The target is an AfsR/SARP family transcriptional regulator from Streptomyces, possibly one domain of it.

Target sequence: MRLHALEAIGRHHRHHGRLCMALTYAMTAAEAEPLRESAHRDITAVHLAEGNATEALRHFASYRHRPRRELGLAPSTEYRRLLAPYLSHPSDTR

Starting binder, a 90-residue minibinder: DIDRPKELLIENLKQFGQDDDSTVKAVEEAKDASEFVDVMIKLMVYFKKNSPGLDILIEIIRFMVEYLVETSGLENKEEIMKQLEEIMSQ

Predicted starting complex, target first:
Amino acid sequence: MRLHALEAIGRHHRHHGRLCMALTYAMTAAEAEPLRESAHRDITAVHLAEGNATEALRHFASYRHRPRRELGLAPSTEYRRLLAPYLSHPSDTR
Amino acid sequence: DIDRPKELLIENLKQFGQDDDSTVKAVEEAKDASEFVDVMIKLMVYFKKNSPGLDILIEIIRFMVEYLVETSGLENKEEIMKQLEEIMSQ
């Protein structure tokens, strides 16, 4: 199964609330290509959908900390923006 | 506002076994983003020097510092970002 198909199926499951399946597909894509940021964003999005901001932050940190970070693979602005709403109180968005 | 980032930091300190009373108190007592960033930088320096098994916790704290720098209008943003890079380098 190609990586784009795994990601599409995983996102479909996440949008329908099937978070265990969504995580399985996202993790499969990340195992196949560990430097693929979109797969890691999908894993993080599943953790956020579960209400587990702590685990989402841990996954982001693990992705950024990889031994190959000297290759300039800093997380994108898109990945950091995914996490930002979960670092503020809902009332702070006014 | 720093209340949610403080809560998340304390939760992560607990998960990594680093939630001793003095550490939690220092986090809770920070009054604004500038003080909170200062506390977080001190924690990163301490953990980096003393705790080789805490790299993931250090990265979580680094992200929170980056978040506050981007959102809080701190005057010394470039200095803070340089400090982060220095802490993370070997």

Every structure here is a computed model, and every verdict on whether a mutation helps or hurts binding is a computed prediction too; nothing has been measured.

### L8T + E59Y + I60V + R62N

Can four contact positions change at once? On binder helix 1, Leu8 packs against target Leu57 and Leu87. On helix 4, Glu59 forms a salt bridge with target Arg64 and packs on Ala61 and His65, Ile60 covers Arg58 and Ala61, and Arg62 lies against Arg64 despite their like charges.

The mutant scores far below the baseline in the prediction, and the starting design stays. The model finds no reliable placement for it. Losing the negative charge facing Arg64 may contribute, but the four mutations can't be separated.

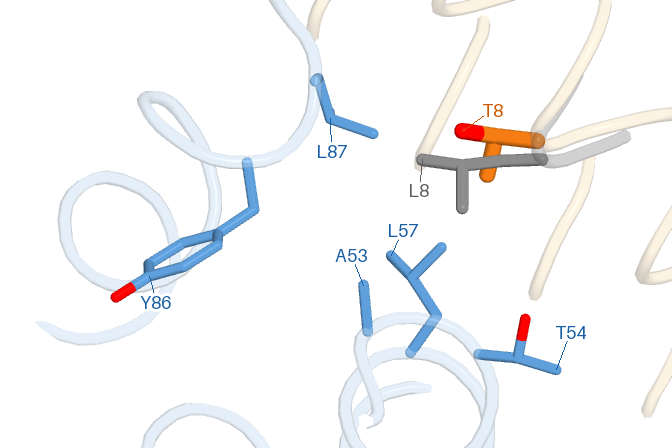
Close-up of L8T placed in the baseline's pose, with the old side chain gray, the new one orange and target residues Ala53, Thr54, Leu57, Tyr86 and Leu87 blue. Only one of the repeated predictions is pictured each time, with dashes for its possible hydrogen bonds; the description keeps to bonds found in a majority of the models.

### P5D + L8I + D55Y + I56T

What if both helices change, but at different positions? Pro5 and Leu8 pack on target Leu87, with Leu8 also reaching Leu57. On helix 4, Asp55 hydrogen-bonds to His65, while Ile56 packs on Ala61, Ser62 and His65.

This is a much poorer predicted binder, so the baseline is unchanged. Again no trustworthy pose emerges. P5D puts a charge beside a leucine and I56T trims a greasy contact, either of which could hurt, but the blame can't be assigned.

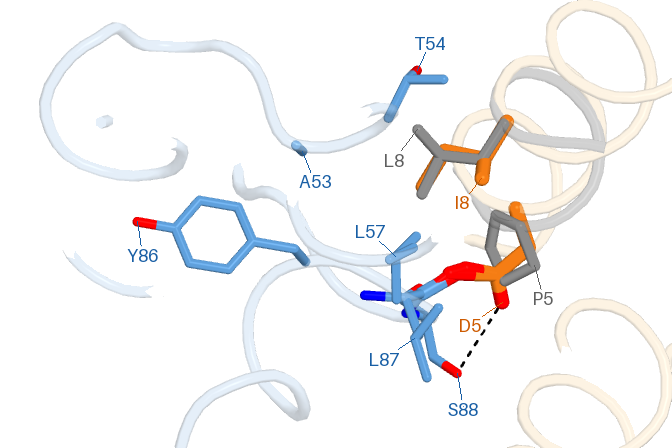
Close-up of P5D and L8I near target residues Ala53, Thr54, Leu57, Tyr86, Leu87 and Ser88.

### L43I

Does a mutation away from the interface matter? Leu43 sits on binder helix 3 and has no steady contact with the target.

L43I is predicted to be neutral, and the baseline stays. Isoleucine makes no steady target contact either. Swapping one similar-sized hydrophobic residue for another, away from the target, plausibly leaves the interface alone.

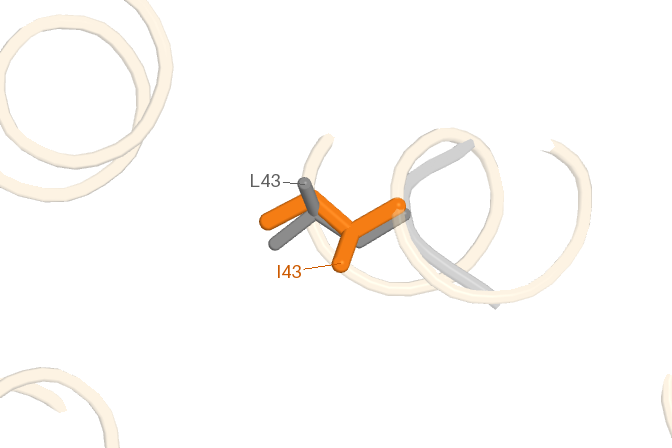
Close-up of L43I, with no target residue close enough to be drawn.

### Y67V

Does position 67 need its aromatic ring? Tyr67, on helix 4, packs on target Ala84 and Leu87.

Predicted affinity is about level with the baseline, which is kept. Val67 still packs on both residues. Nearby, Arg4 loses its packing on Leu87, while Met64 gains some there. Valine is smaller but still hydrophobic, which probably suits these two apolar neighbors well enough.

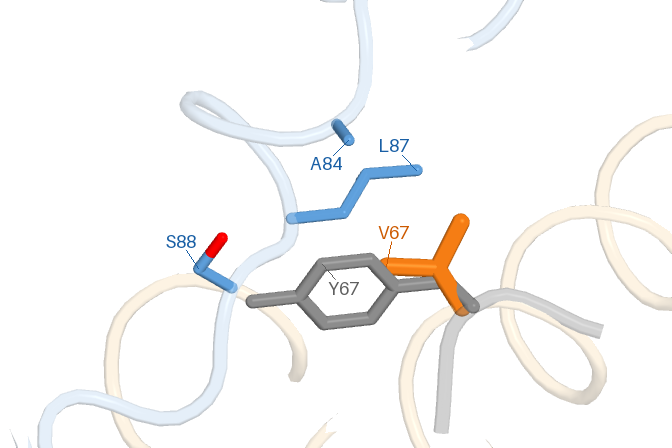
Close-up of Y67V with target residues Ala84, Leu87 and Ser88.

### F16D

What happens when a phenylalanine at the interface's edge becomes an acid? Phe16, on helix 1, makes only slight contact with target Arg58.

F16D comes out ahead in the prediction and becomes the new baseline. Asp16 forms a salt bridge with Arg58, Asn12 now hydrogen-bonds to the same arginine, and Ile56 packs on it. The likely reason is charge: an acid complements arginine in a way phenylalanine cannot.

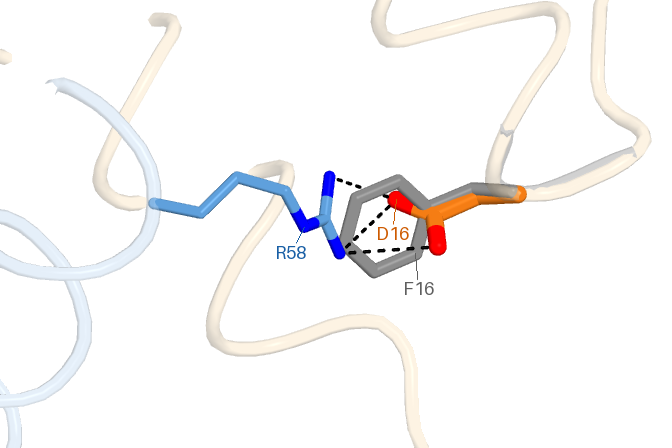
Close-up of F16D with target residue Arg58.

### L8E

Would an acid also work at position 8? In the current baseline, Leu8 packs on target Leu57.

Here the mutant falls far behind in the prediction, and the F16D baseline stands. The model can't place it with confidence. Since this is a single mutation, the loss belongs to L8E itself, probably because a charged side chain is poorly suited to a leucine-lined spot.

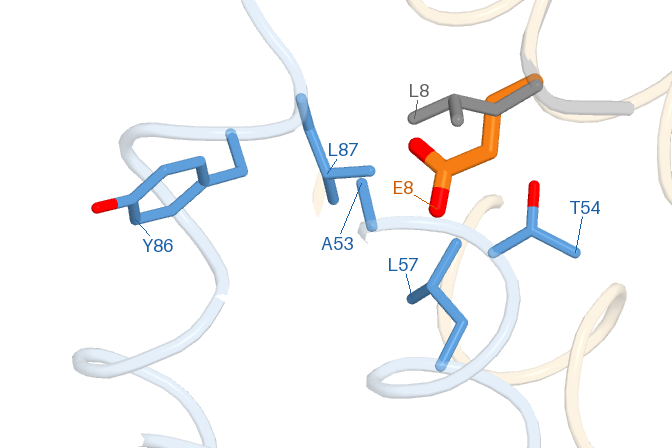
Close-up of L8E placed in the baseline's pose, with target residues Ala53, Thr54, Leu57, Tyr86 and Leu87.

### P5G + L8N + D55L + E59S

Can smaller or uncharged residues stand in across both helices? Pro5 packs on Leu87 and Leu8 on Leu57; Asp55 hydrogen-bonds to His65, and Glu59 pairs with Arg64 while touching Ala61 and His65.

The combination is predicted to be strongly deleterious, leaving the baseline in place. No dependable pose remains to compare. Two acids facing a basic stretch of target are gone, a plausible cost, though the mutations at 5 and 8 may matter as much.

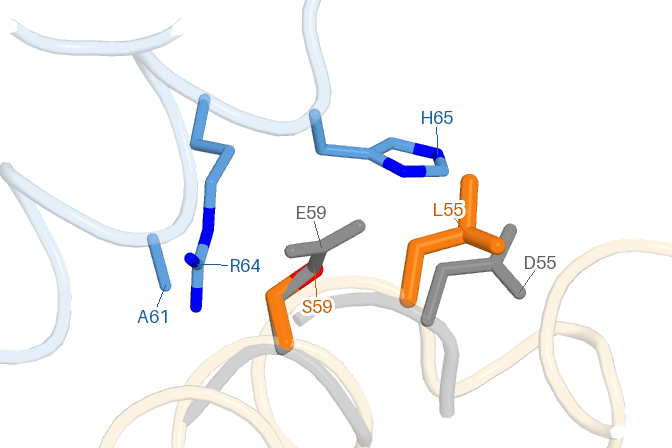
Close-up of D55L and E59S placed in the baseline's pose, with target residues Ala61, Arg64 and His65.

### L8D + Q15G + E59D + F63Y

Do gentler swaps on helix 4 fare differently beside two changes on helix 1? E59D keeps the charge that pairs with Arg64, and F63Y keeps the ring that packs among Leu57, Phe60, Arg80, Leu83 and Leu87. On helix 1, Leu8 packs on Leu57 and Gln15 on Arg58.

Predicted affinity is far lower, and the baseline holds. The binding pose is no longer modelled with confidence. L8D again sets an acid near leucine, a likely problem, but the group hides each mutation's share.

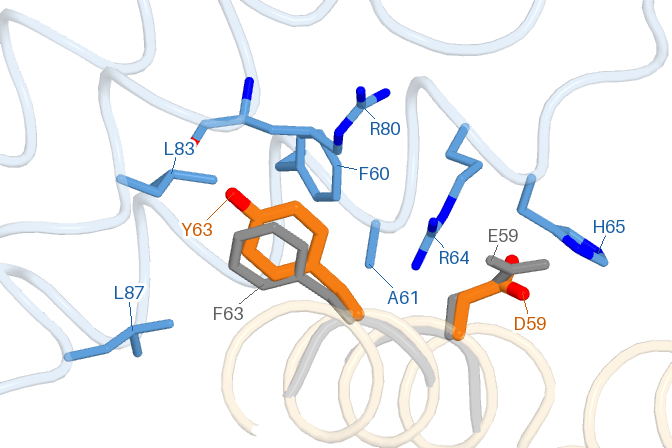
Close-up of E59D and F63Y placed in the baseline's pose, with target residues Phe60, Ala61, Arg64, His65, Arg80, Leu83 and Leu87.

### Q15E

Does a negative charge help at position 15? Gln15, on helix 1, packs on target Arg58.

Q15E scores about the same as the baseline, which carries on unchanged. Glu15 makes only glancing contact with Arg58, and no salt bridge appears in the model. That may be why the added charge brings no predicted gain here.

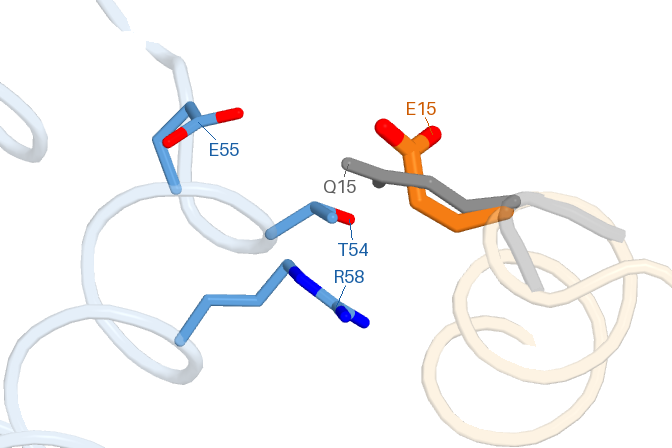
Close-up of Q15E with target residues Thr54, Glu55 and Arg58.

### I60V

Is there any effect in removing a single methylene from position 60? Ile60, on helix 4, packs on target Leu57 and Arg58.

I60V is a better predicted binder and becomes the baseline, joining F16D. Val60 packs on the same two residues, and Gln15 gains a hydrogen bond to target Glu55. The contacts at position 60 don't explain the improvement; perhaps the slightly smaller side chain simply fits better.

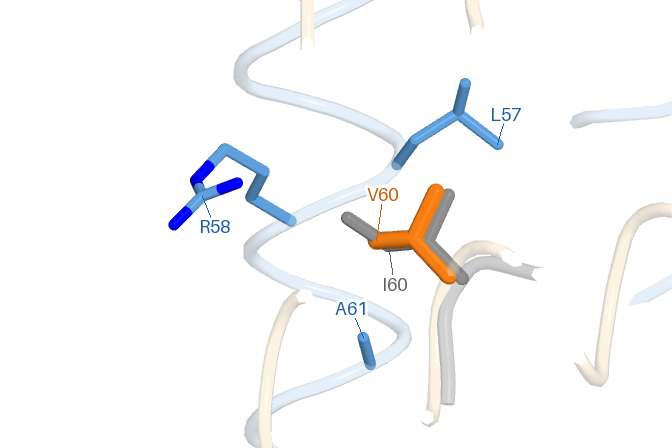
Close-up of I60V with target residues Leu57, Arg58 and Ala61.

### F63L

Can another hydrophobic residue replace Phe63? This helix 4 side chain packs on target Leu57, Phe60, Arg80, Leu83 and Leu87.

The mutant lands far behind in the prediction, so the baseline remains. Leu63 keeps Leu57 and Phe60 and picks up Ala61 and Arg64, but loses Arg80, Leu83 and Leu87. Arg4 and Leu8 also lose their packing on Leu87. Leucine is smaller and has no ring, so it probably fills this pocket less well.

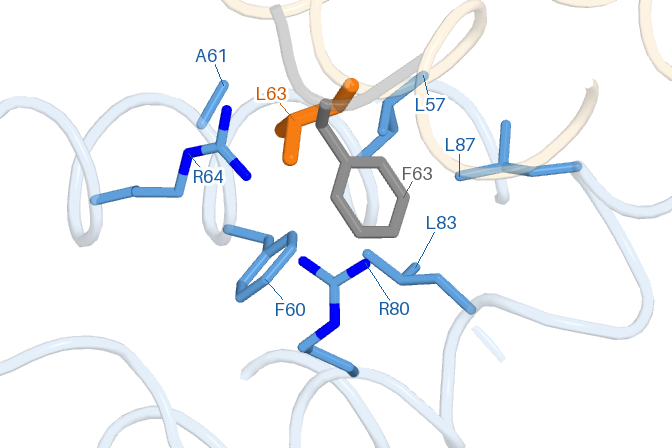
Close-up of F63L with target residues Leu57, Phe60, Ala61, Arg64, Arg80, Leu83 and Leu87.

### R4V + R62E + F63P + S89A

Could reversing the charge at position 62 pay off alongside three other mutations? Arg62 sits close to target Arg64, like charge near like. Arg4 packs on Leu87 and Ser88, Phe63 fills its hydrophobic pocket, and Ser89 has no steady target contact.

Prediction puts this mutant well below the baseline, which stays. The model gives no firm pose. Proline commonly disrupts helices, so F63P is a plausible culprit, but R62E never gets a fair test of its own.

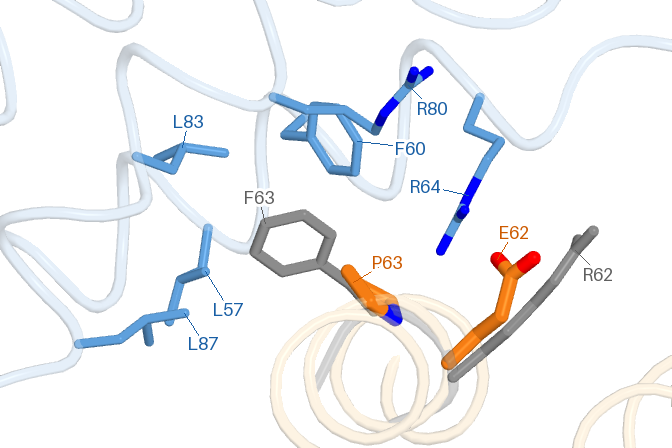
Close-up of R62E and F63P placed in the baseline's pose, with target residues Leu57, Phe60, Arg64, Arg80, Leu83 and Leu87.

### D1S + N12L + Q15E + E75D

Does Q15E behave differently in company? Asn12 hydrogen-bonds to target Arg58; Gln15 packs on Arg58 and hydrogen-bonds to Glu55. Asp1 only grazes His89, and Glu75 has no steady target contact.

The mutant scores above the baseline and replaces it, with all four mutations carried forward. Leu12 packs on Thr54 and Arg58, and its backbone hydrogen-bonds to Arg58. Glu15 now forms a salt bridge with Arg58 and a hydrogen bond to Thr54. Leu8, meanwhile, loses its steady packing. The opposite charge at 15 may help, but the gain belongs to the group.

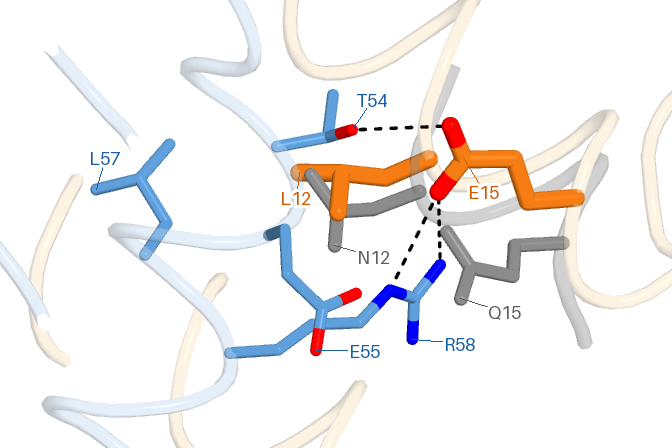
Close-up of N12L and Q15E with target residues Thr54, Glu55, Leu57 and Arg58.

### P5D + L8Y + F63G + Y67R

How much of the hydrophobic contact surface can be swapped out? Pro5 packs on Leu87, Leu8 now makes only light contacts, Phe63 fills its pocket, and Tyr67 packs on Ala84 and Leu87.

The answer is a far poorer predicted binder, and the baseline is retained. No pose is modelled reliably. Glycine leaves Phe63's place empty, which probably hurts, but three other mutations share the blame.

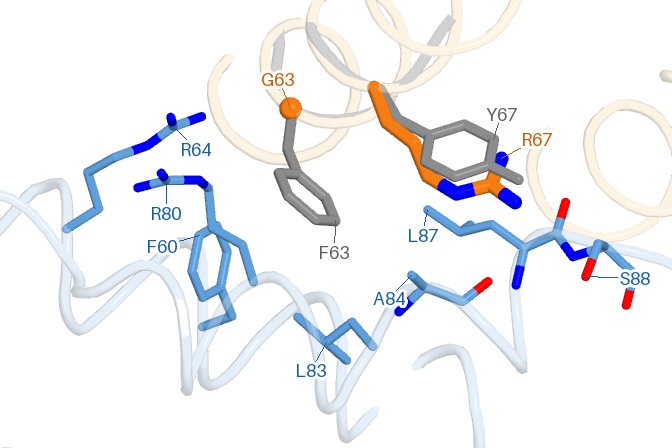
Close-up of F63G and Y67R placed in the baseline's pose, with target residues Phe60, Arg64, Arg80, Leu83, Ala84, Leu87 and Ser88.

### S1P + E15D + D55Y + I56T

Do D55Y and I56T fare differently on this baseline, now with S1P and E15D? Asp55 packs on target His65; Ile56 packs on Arg58, Ala61, Ser62 and His65. Glu15 bridges to Arg58 and contacts Thr54, while Ser1 touches nothing steadily.

Predicted affinity drops sharply, and the baseline stays. Asp15 keeps the salt bridge but loses Thr54, and Tyr55 still packs on His65. Thr56 only brushes Arg58 and Ala61. That smaller, more polar side chain may account for part of the loss.

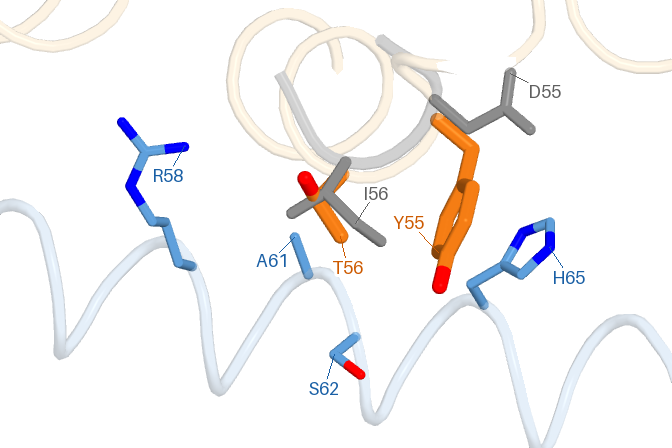
Close-up of D55Y and I56T with target residues Arg58, Ala61, Ser62 and His65.

### Y67K

Position 67 accepts valine in the prediction; what about lysine? Tyr67 packs on target Ala84 and Leu87.

Y67K is predicted to be highly deleterious, and the baseline is unchanged. The model loses its confident pose. With only one mutation made, the cause is lysine at 67, likely because its positive charge suits an apolar patch poorly, with target Arg80 also nearby.

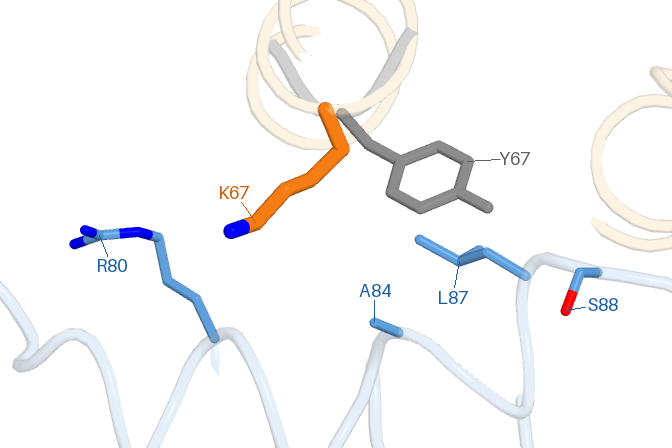
Close-up of Y67K placed in the baseline's pose, with target residues Arg80, Ala84, Leu87 and Ser88.

### E59K

What does reversing the charge at position 59 do? Glu59 forms a salt bridge with target Arg64, hydrogen-bonds to His65 and packs on Ala61 and His65; its backbone also hydrogen-bonds to Arg64.

E59K comes out far behind in the prediction, so the baseline stays. The pose shifts. Lys59 still contacts His65 but loses Arg64 and Ala61, and Arg4 and Asp55 lose their packing too. A positive side chain probably repels Arg64 where an acid attracts it.

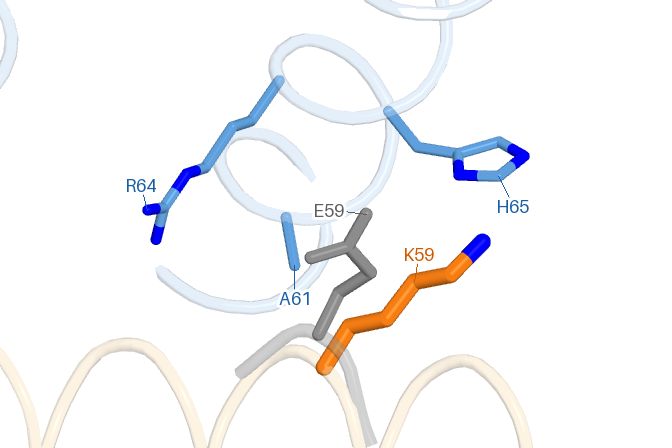
Close-up of E59K with target residues Ala61, Arg64 and His65.

### The best design and what this target wants

The overall best is the mutant that brought in D1S + N12L + Q15E + E75D on top of F16D and I60V. Its predicted affinity is far higher than the starting design's.

Final binder: SIDRPKELLIELLKEDGQDDDSTVKAVEEAKDASEFVDVMIKLMVYFKKNSPGLDILIEVIRFMVEYLVETSGLDNKEEIMKQLEEIMSQ

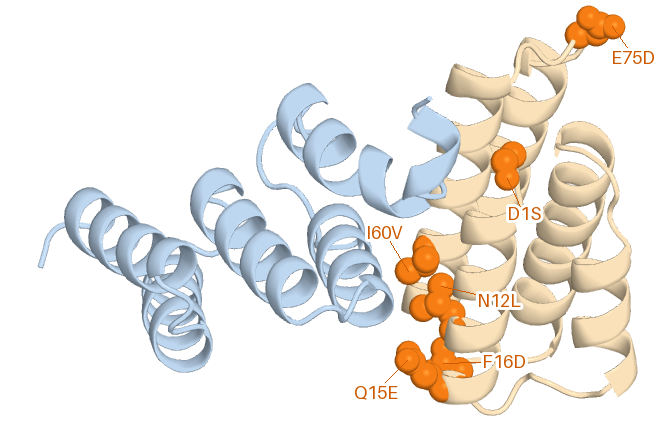
The whole final complex, with the target pale blue, the binder pale orange and the side chains that differ from the start shown as orange spheres.

The predictions favor a binder with two kinds of surface. One is hydrophobic. Position 63 wants phenylalanine, since even leucine costs a lot. Position 67 needs an uncharged, hydrophobic side chain: tyrosine and valine both serve, lysine does not. Position 8 should avoid glutamate, and no replacement for its leucine succeeds, though the others are tried only in groups. Valine is favored at 60.

The other surface is acidic, facing the target's basic residues. Aspartate at 16 suits Arg58, and glutamate at 59 suits Arg64 and His65, where lysine is strongly disfavored. Glutamate at 15 is neutral alone but part of a favorable group with leucine at 12, so its own value is unsettled. Keeping Pro5, Asp55 and Ile56 is the cautious choice, as their replacements fail only in combinations.